The surface this antibody Fv covers on CutA1, a divalent ion tolerance protein from Comamonadaceae, combines exposed aromatic side chains, a loop with accessible backbone and several acidic patches. Every structure and binding effect here is a computational prediction, with no experimental measurement behind it.

Target sequence: MPAGADTPNLCVVTTTVGSAQDARRLAQAAVHARLAACVQVETITSHFRWEGAVQEEAEWRLTCKTAPRAAEALLALLDEQHPYALPEMVVQRLQASPAYGQWVDGEVAP

Starting Fv: VH: EVQLQQSGAELVKPGASVKLSCTSSGFTFTNSVMQWVKQRPEEGLEWIGRINTANRVTKYDPKFQGKATITVDTSSNTAYLQLNSLTSEDTALYYCTRLLDIHNRKIDYWGQGTLVTVSA VL: DIQMTQSPASLSASVGETVTITCRASGNIGSSLSWFQQKQGKSPQLLVYSVSRLADGVPSRFSGSGSGTQYSLKINSLQPEDFGTYYCQHSTSSTTTFGGGTKLEIK

The two are predicted to dock like this:
């Protein structure tokens, strides 16, 4: 049907950590709990102000693909286990292609 | 220059409540986590809990739920620890801390500690 | 809940010696491990975070290592100012747990 009638069929939760070990740990936790269907891990460079100066740090970004109904539970798991006290937690509500959205919905716990 | 100034020593009776304060100076009181830590004489450090200064969300060690309440007043850059139903087990030095912990960088400032003595 | 077991509980050493303090976690804590120093009568100070990253101003004679459930703090060539109590800490965005501490005394 026309795009104007679309309802979000995907949530993407993005967070970052400071080591590959923590990225792997969180990614595996989310997928094993069936709170994300897929977690993609990327190496990134973060630029940010820190005590009055701009800093540069290597980090690992996790892009978690989940169903809208599981987003709250996924956020809770990430918050419980995140290594930072002030973690990035960005939530996007999106329209995925129907086949991908259905796959994600099927892999996330009922 | 960052400083955490804690309120003065308290001598209180069993069963009473006490409210300790921790005021930050030399910076803006934002984007940090304030924590409270207990240290009884001859014992180690016990984490009580924390508060995120941006959204006031609190988290506590289970041992301190019901015992401790952490709040902030962002207009005065002050964090508070309230302890209820005091017993001799609450006699301790209480530290506040300011934690910045994001982007693989961490700074952890500690106040000077506030001694709370619970005696009859 | 993660528990942190720190050893030894105390140790005596001379200036110039090298010492190692260990911390064992009851489960995998990854890189969420820090070390603190507390000198008598003073507040604790952060020495190491993320297992091996030195906090600002900390001398390079301090080093941290470890992974999984086993972590160590090594102090090379002890100086008079290094005596005190050392704590490991595991921290997440939701909880914090300290080890029981290691008192490092001058021999």
């Amino acid at each position: 049907m026309p795009a104007g009638a679309d309802t979000p069929n995907l949530c993407v939760v993005t967070t970052t950590v400071g080591s590959a070990q923590d990225a792997r740990r969180l990614a595996q936790a989310a997928v094993h709990a069936r709170l994300a269907a897929c977690v993609q891990v990327e190496t990134i460079t973060s630029h940010f102000r820190w005590e009055g100066a701009v800093q540069e740090e290597a980090e690992w970004r996790l892009t978690c693909k989940t169903a809208p109904r599981a987003a709250e539970a996924l956020l809770a798991l990430l918050d419980e286990q995140h290594p930072y006290a002030l973690p990035e937690m960005v939530v996007q509500r999106l329209q995925a292609s129907p086949a991908y959205g259905q796959w994600v919905d099927g892999e996330v716990a009922p | 220059e960052v400083q955490l100034q804690q309120s003065g020593a308290e001598l209180v009776k069993p069963g009473a409540s006490v409210k300790l304060s921790c005021t930050s100076s030399g910076f803006t009181f934002t984007n940090s986590v304030m924590q409270w830590v207990k240290q009884r004489p001859e014992e180690g450090l016990e984490w009580i809990g924390r508060i995120n200064t941006a959204n006031r969300v609190t988290k506590y060690d289970p041992k301190f739920q019901g015992k401790a309440t952490i709040t902030v007043d962002t207009s005065s850059n002050t964090a508070y620890l309230q302890l209820n139903s005091l017993t001799s087990e609450d006699t301790a030095l209480y530290y506040c801390t300011r934690l910045l912990d994001i982007h693989n960088r961490k700074i952890d400032y500690w106040g000077q500690g506030t001694l709370v003595t619970v005696s009859a | 809940d993660i528990q942190m077991t720190q050893s030894p509980a105390s140790l005596s050493a001379s200036v110039g010696e090298t010492v190692t303090i260990t911390c064992r976690a009851s489960g995998n804590i990854g890189s969420s491990l820090s070390w603190f120093q507390q000198k008598q009568g003073k507040s604790p100070q952060l020495l190491v975070y993320s297992v091996s990253r030195l906090a600002d101003g900390v001398p390079s004679r301090f080093s941290g290592s470890g992974s999984g459930t086993q972590y160590s703090l090594k102090i090379n060539s002890l100086q008079p100012e290094d005596f005190g109590t050392y704590y490991c800490q595991h921290s997440t965005s939701s909880t914090t747990t300290f080890g029981g501490g290691t008192k490092l005394e001058i021999k």

Numbering is sequential along each chain. Binder residues carry VH or VL, and unlabelled residues are the target's. Initially, CDR-H3 lies across the strand residues Phe48 and Trp50 and the Tyr84–Leu86 loop, CDR-L3 meets Asp79–His82, and CDR-L1 reaches Ser19 and Asp22. Each variant is built on the baseline, meaning the best design so far.

The predicted binding outcome for VH p.Arg105Asn/VL p.Gly30Leu, compared with the baseline, is a large loss. VH Arg105, in CDR-H3, lies against Phe48 and Trp50, hydrogen-bonds to Gln55 and salt-bridges Glu57, whereas VL Gly30 only grazes Gln21 and Asp22. Asparagine lacks arginine's reach and charge, a plausible cause, but no reliable pose emerges to check. Both swaps are dropped.

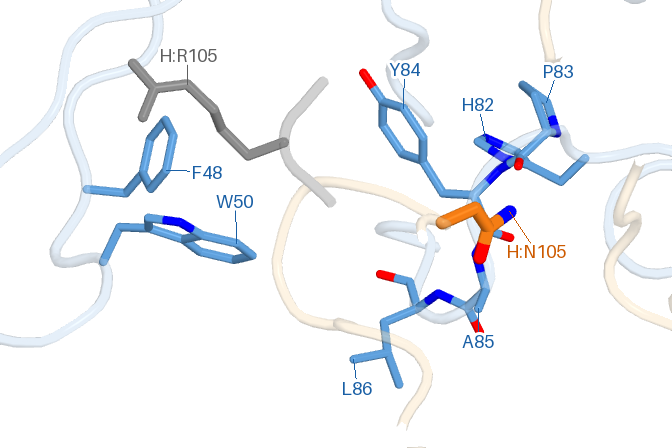
VH p.Arg105Asn overlaid on the earlier pose near Phe48, Trp50 and Tyr84, with the old side chain gray, the new one orange and target residues blue. In every panel, a dashed line is a polar contact in that particular model; the discussion ignores those that don't recur across predictions.

Binding after VL p.Ser31His is predicted to be about the same. The CDR-L1 serine's hydrogen bonds to Ser19 and Asp22 give way to histidine resting on Ser19 and Gln21 and hydrogen-bonding to Gln21. That looks like an even trade, and the baseline stands.

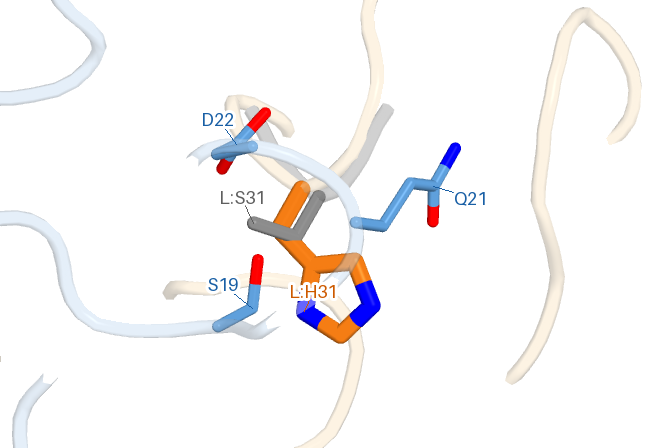
VL p.Ser31His with Ser19, Gln21 and Asp22.

VH p.Arg105Phe/VL p.Gly30Phe is expected to bind far more loosely than the baseline. Phenylalanine might seem suited to Phe48 and Trp50, but it cannot replace the polar bonds to Gln55 and Glu57. Added bulk at VL 30 could also be responsible, and the pose is too uncertain to tell. Neither swap stays.

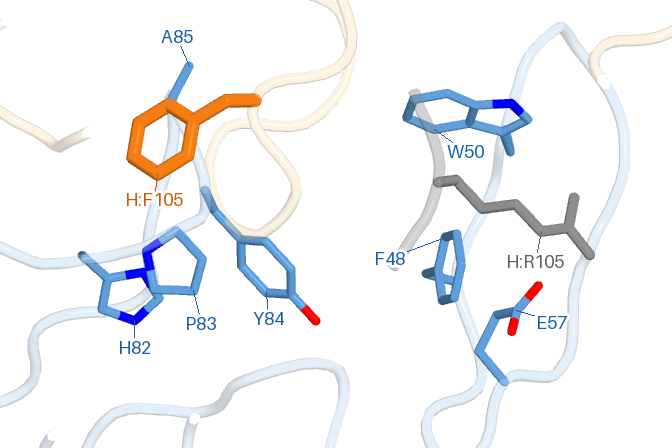
VH p.Arg105Phe overlaid on the earlier pose near Phe48, Trp50 and Glu57.

For VH p.Ile107Lys, the computed binding call is an improvement on the baseline. The CDR-H3 isoleucine touches Trp50 and Glu51 but offers the carboxylate no partner. Lysine forms a salt bridge with Glu51, the likely source of the gain, while VH Ile102 picks up contact with Trp50. This becomes the baseline.

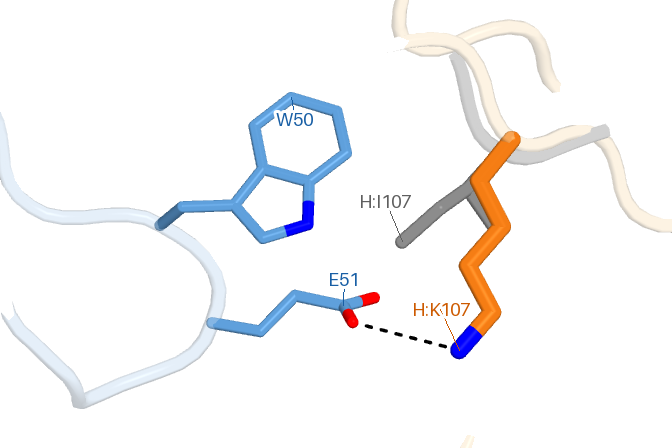
VH p.Ile107Lys with Trp50 and Glu51.

The predicted outcome for VH p.Asp101Ile/VL p.Asn28Gln is a loss against the baseline. At VH 101, isoleucine preserves the main-chain pairing with Ala85 and Leu86 but cannot make aspartate's side-chain hydrogen bond to the Ala85 backbone. VL 28 skims Arg25 either way. VL Thr92 also loses Glu80 and Gln81, and new bonds to Glu80 elsewhere apparently fail to compensate. Both swaps are discarded.

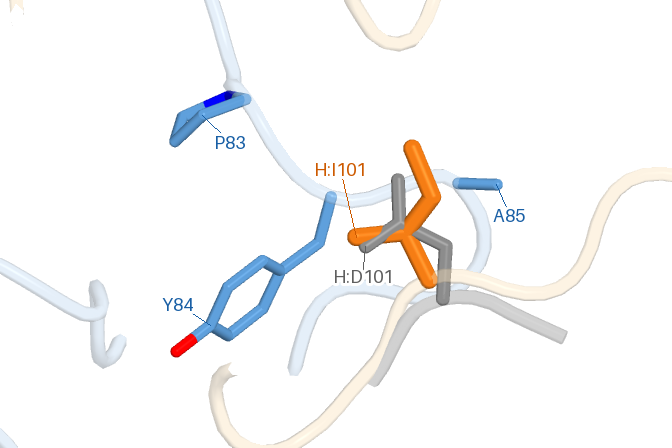
VH p.Asp101Ile with Pro83, Tyr84 and Ala85.

Modelled binding after VH p.Ile102Gln/VH p.Arg105Ile is weaker. Glutamine hydrogen-bonds to the Leu86 backbone but gives up Trp50. Isoleucine keeps arginine's packing partners without its bonds to Gln55 and Glu57. Either the lost hydrophobic cover or the lost polar pairing could explain it, and the baseline is unchanged.

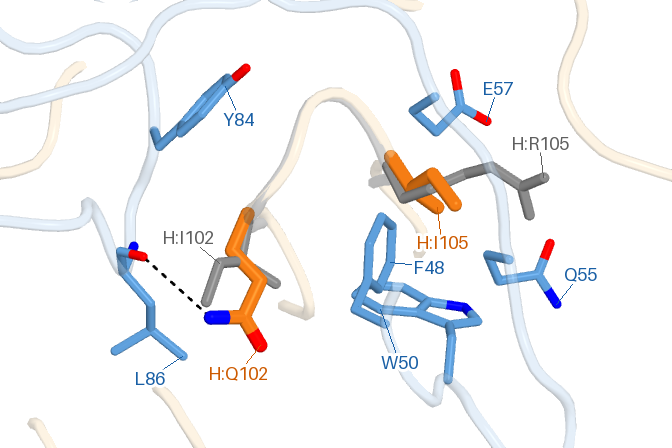
VH p.Ile102Gln/VH p.Arg105Ile with Phe48, Trp50, Gln55, Glu57 and Leu86.

VL p.Ser31His, now alongside VH Lys107, is expected to bind on par with the baseline. Histidine again rests on Ser19 and Gln21, this time keeping the main-chain hydrogen bond to Asp22. Packing seems simply to replace serine's side-chain bonds, so the swap is not adopted here.

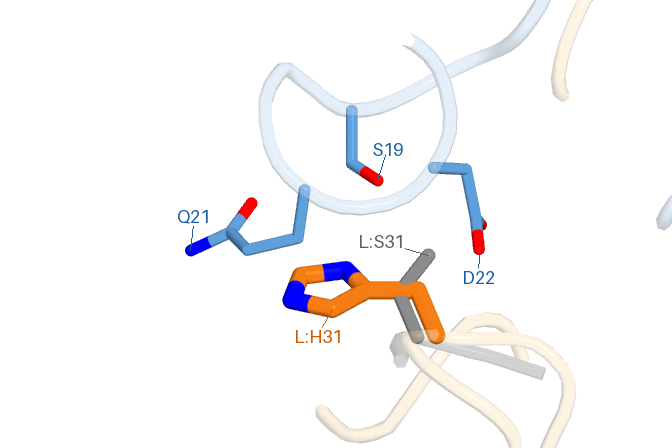
VL p.Ser31His beside Ser19, Gln21 and Asp22.

For VH p.Leu100Trp/VH p.Arg105Lys/VL p.Ser94His, the computed call is weakened binding. Tryptophan touches Trp50 just as leucine does, finding no new partner. Lysine retains the Glu57 salt bridge but loses Gln55, and histidine in CDR-L3 forfeits serine's hydrogen bond to the Glu80 backbone. The cost cannot be pinned on one swap, and the set is dropped.

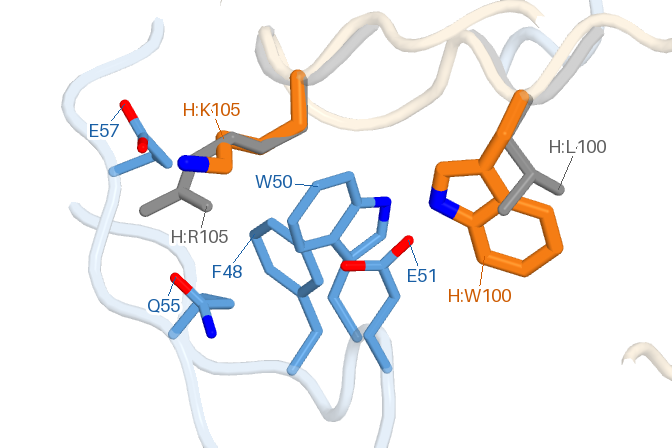
VH p.Leu100Trp/VH p.Arg105Lys with Phe48, Trp50, Glu51, Gln55 and Glu57.

Against the baseline, the predicted outcome for VH p.Ser32Asp/VL p.Ser32Lys is a loss. VH 32 makes no lasting target contact in either form. The lysine reaches Pro83 but forms no salt bridge with Asp22, while VL Ser31 loses its main-chain bond to Asp22 and VL Thr92 loses Glu80 and Gln81. The longer side chain may unsettle its neighbours. Neither swap is kept.

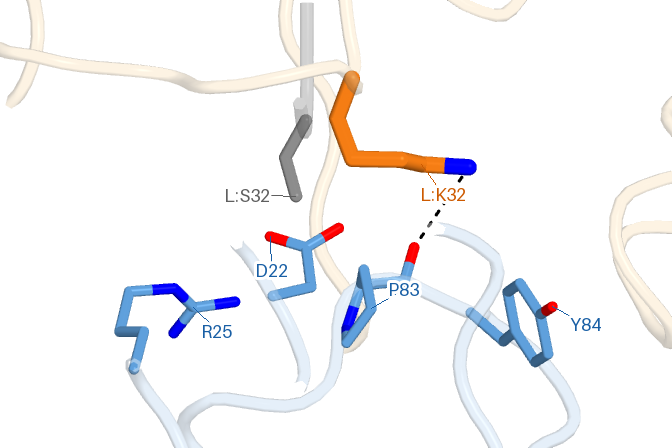
VL p.Ser32Lys with Asp22, Arg25, Pro83 and Tyr84.

Binding after VH p.Leu99Lys/VL p.Ser93Phe is predicted to be weaker. Lysine sits on Ala85 as leucine does, bringing a charge to a nonpolar contact. Phenylalanine adds packing and a main-chain bond to Tyr84, but serine's bond to the Asp79 backbone disappears, as does the VH Lys59 salt bridge with Asp79. The extra contact apparently cannot offset these costs, so the baseline holds.

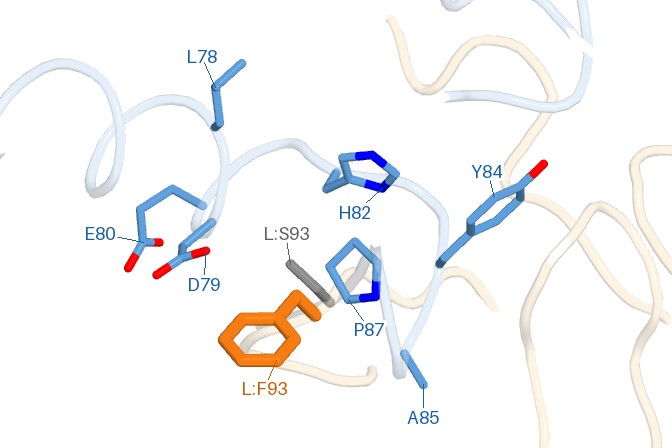
VL p.Ser93Phe with Asp79, His82, Tyr84, Ala85 and Pro87.

VH p.Leu100Gly/VH p.Asn104Val/VL p.Arg53Ser is expected to be a much looser binder. Glycine replaces packing on Trp50 with a main-chain hydrogen bond. Valine still touches Tyr84 but loses asparagine's hydrogen bonds with Gly18 and Tyr84, and serine in CDR-L2 abandons the Glu57 salt bridge. VH Asp101 loses some contacts too. The damage is probably cumulative, and all three swaps go.

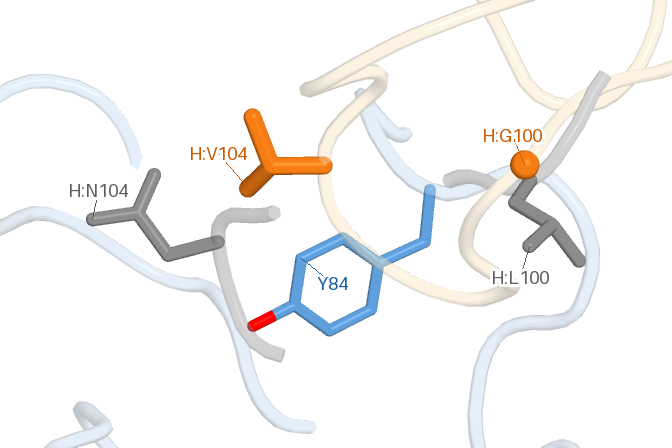
VH p.Leu100Gly/VH p.Asn104Val near Tyr84, with the old binder overlaid on the new pose.

For VH p.Tyr109Phe/VL p.Ser93Glu, the computed call is binding greatly weakened relative to the baseline. Phenylalanine lacks the hydroxyl that bonds to Glu51, and glutamate puts a negative charge near Asp79 and Glu80. Both are chemically unpromising, though without a trustworthy pose this remains inference. The pair is discarded.

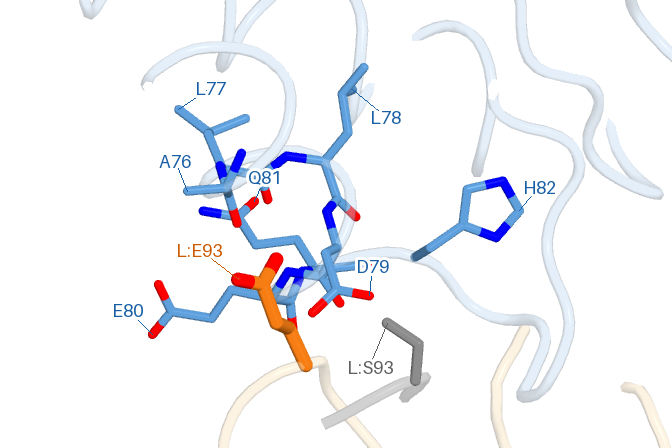
VL p.Ser93Glu overlaid on the earlier pose near Asp79, Glu80 and His82.

The predicted outcome for VH p.Ile102Phe/VH p.Arg105Lys is a gain over the baseline. Phenylalanine keeps Trp50 and Leu86 and extends to Phe48. Lysine still lies against Phe48, Trp50 and Glu57, though the salt bridge and Gln55 hydrogen bond are gone. Fuller coverage of the aromatic patch is a reasonable explanation, but neither swap is tested alone. Both carry forward.

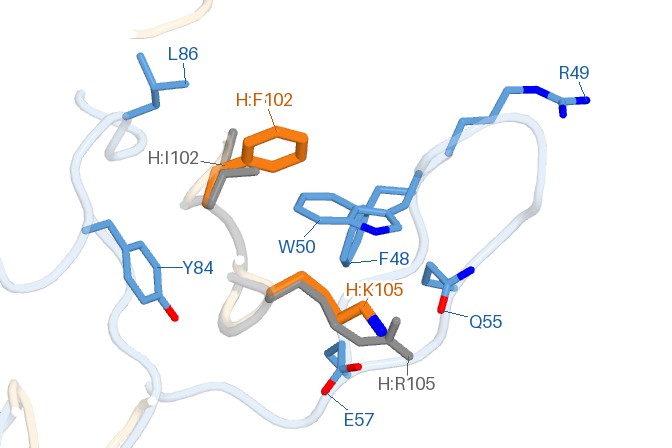
VH p.Ile102Phe/VH p.Arg105Lys with Phe48, Trp50, Glu57 and Leu86.

Modelled binding after VH p.Phe29Ser/VL p.Ser31His/VL p.Ser91Gly is stronger. VH 29 stays off the target, histidine settles on Ser19 and Gln21 while keeping the main-chain bond to Asp22, and glycine only brushes His82 and Pro83. Nearby, VL Ser32 gains packing on Pro83 and VL Ser94 a hydrogen bond to Asp79. Since histidine alone is neutral on earlier baselines, the loops may be seating better, but the contacts single out no cause. All three join the baseline.

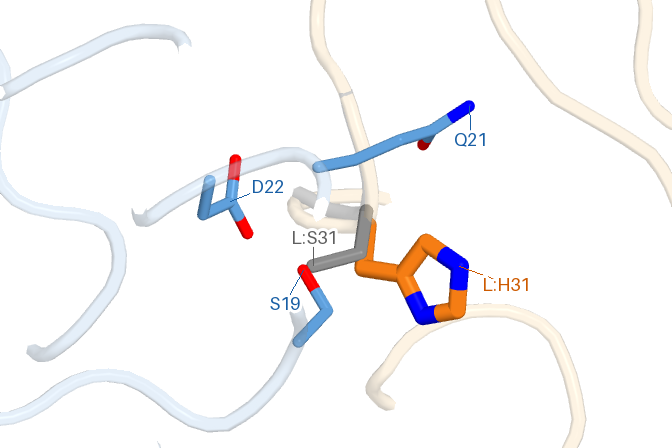
VL p.Ser31His against Ser19, Gln21 and Asp22.

VH p.Lys105Tyr/VL p.Thr92His/VL p.Ser94Tyr is expected to bind far more loosely than the baseline. Tyrosine removes the positive charge beside Glu57, while bulky rings replace the small CDR-L3 residues that hydrogen-bond to Asp79 and Glu80. Crowding is plausible, but the model yields no dependable pose. None is kept.

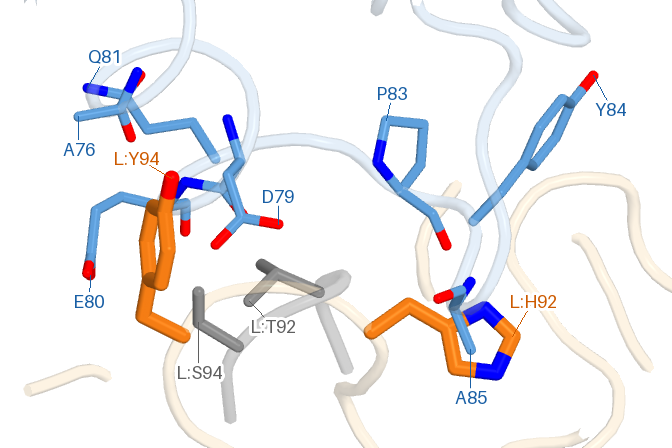
VL p.Thr92His/VL p.Ser94Tyr overlaid on the earlier pose near Asp79, Glu80 and Gln81.

For VH p.Lys107Val, the computed call is weakened binding. Valine keeps the Trp50 contact but loses Glu51 and its salt bridge. VL Asp56 is no longer close to Glu51, yet relief from that like-charge pairing evidently falls short. Lysine stays, and having outdone both isoleucine and valine in single swaps, it makes a good case for positive charge here.

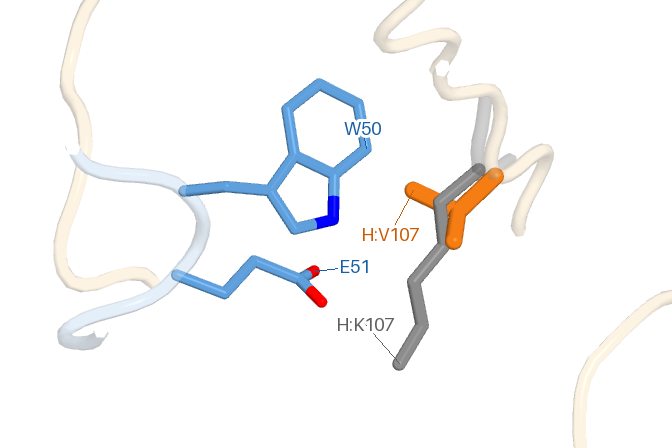
VH p.Lys107Val with Trp50 and Glu51.

The predicted outcome for VH p.Lys105Ile/VL p.Ser93Val is a large loss against the baseline. Isoleucine again leaves VH 105 uncharged beside Glu57, and valine removes the hydroxyl that bonds to Asp79. Either could matter, and no convincing pose is available to separate them. Both are dropped.

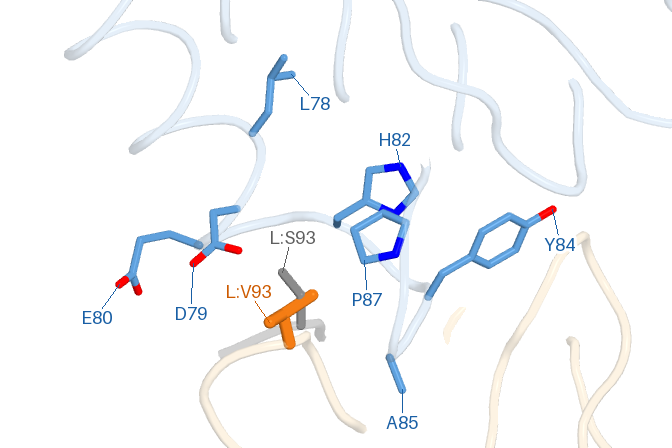
VL p.Ser93Val with Asp79, His82, Tyr84, Ala85 and Pro87.

Binding after VH p.His103Ile/VL p.Ile29Val/VL p.Asp56Val is predicted to be weaker. Isoleucine keeps the packing on Phe48 and Glu59 but cannot hydrogen-bond to Glu59. Neither valine holds a target contact, so a light touch on Asp22 and the like-charge approach to Glu51 both disappear. VH Tyr109 also loses its bond to Glu51, and VL His31 its bond to Asp22. These losses may outweigh any reduced repulsion, and the baseline stands.

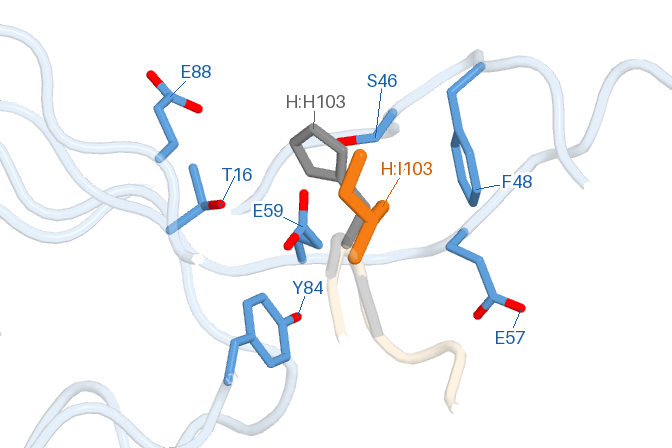
VH p.His103Ile with Phe48, Glu57, Glu59 and Tyr84.

The best design overall carries VH p.Phe29Ser/VH p.Ile102Phe/VH p.Arg105Lys/VH p.Ile107Lys/VL p.Ser31His/VL p.Ser91Gly. It is predicted to bind far better than the starting Fv, with a confidently modelled interface.

Final Fv: VH: EVQLQQSGAELVKPGASVKLSCTSSGFTSTNSVMQWVKQRPEEGLEWIGRINTANRVTKYDPKFQGKATITVDTSSNTAYLQLNSLTSEDTALYYCTRLLDFHNKKKDYWGQGTLVTVSA VL: DIQMTQSPASLSASVGETVTITCRASGNIGHSLSWFQQKQGKSPQLLVYSVSRLADGVPSRFSGSGSGTQYSLKINSLQPEDFGTYYCQHGTSSTTTFGGGTKLEIK

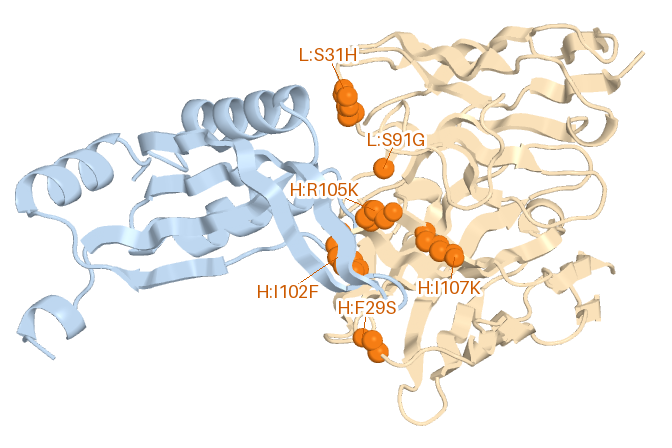
The whole final complex, with the target pale blue, the binder pale orange and side chains that differ from the start as orange spheres.

For this target, the predictions favor hydrophobic cover over Phe48, Trp50 and Leu86, supplied by VH Leu100 and an aromatic VH 102, with positive charges facing the adjoining glutamates. The best-supported choice is lysine at VH 107, opposite Glu51. Arginine or lysine at VH 105 and arginine at VL 53 suit the Glu57 side, and VH Lys59 pairs with Asp79.

They also favor keeping the polar partners: VH Asp101 and VH Asn104 along Tyr84–Leu86, VH His103 at Glu59, VH Tyr109 at Glu51, and small hydroxyl side chains at VL 92–94 against Asp79 and Glu80. VL 31 accepts serine or histidine.

The things to avoid are an uncharged VH 105 or VH 107, bulky or acidic residues at VL 92–94, and greasy replacements for side chains that already hydrogen-bond. Apart from VH 107, those warnings rest on combined swaps, so they are less certain for any single position.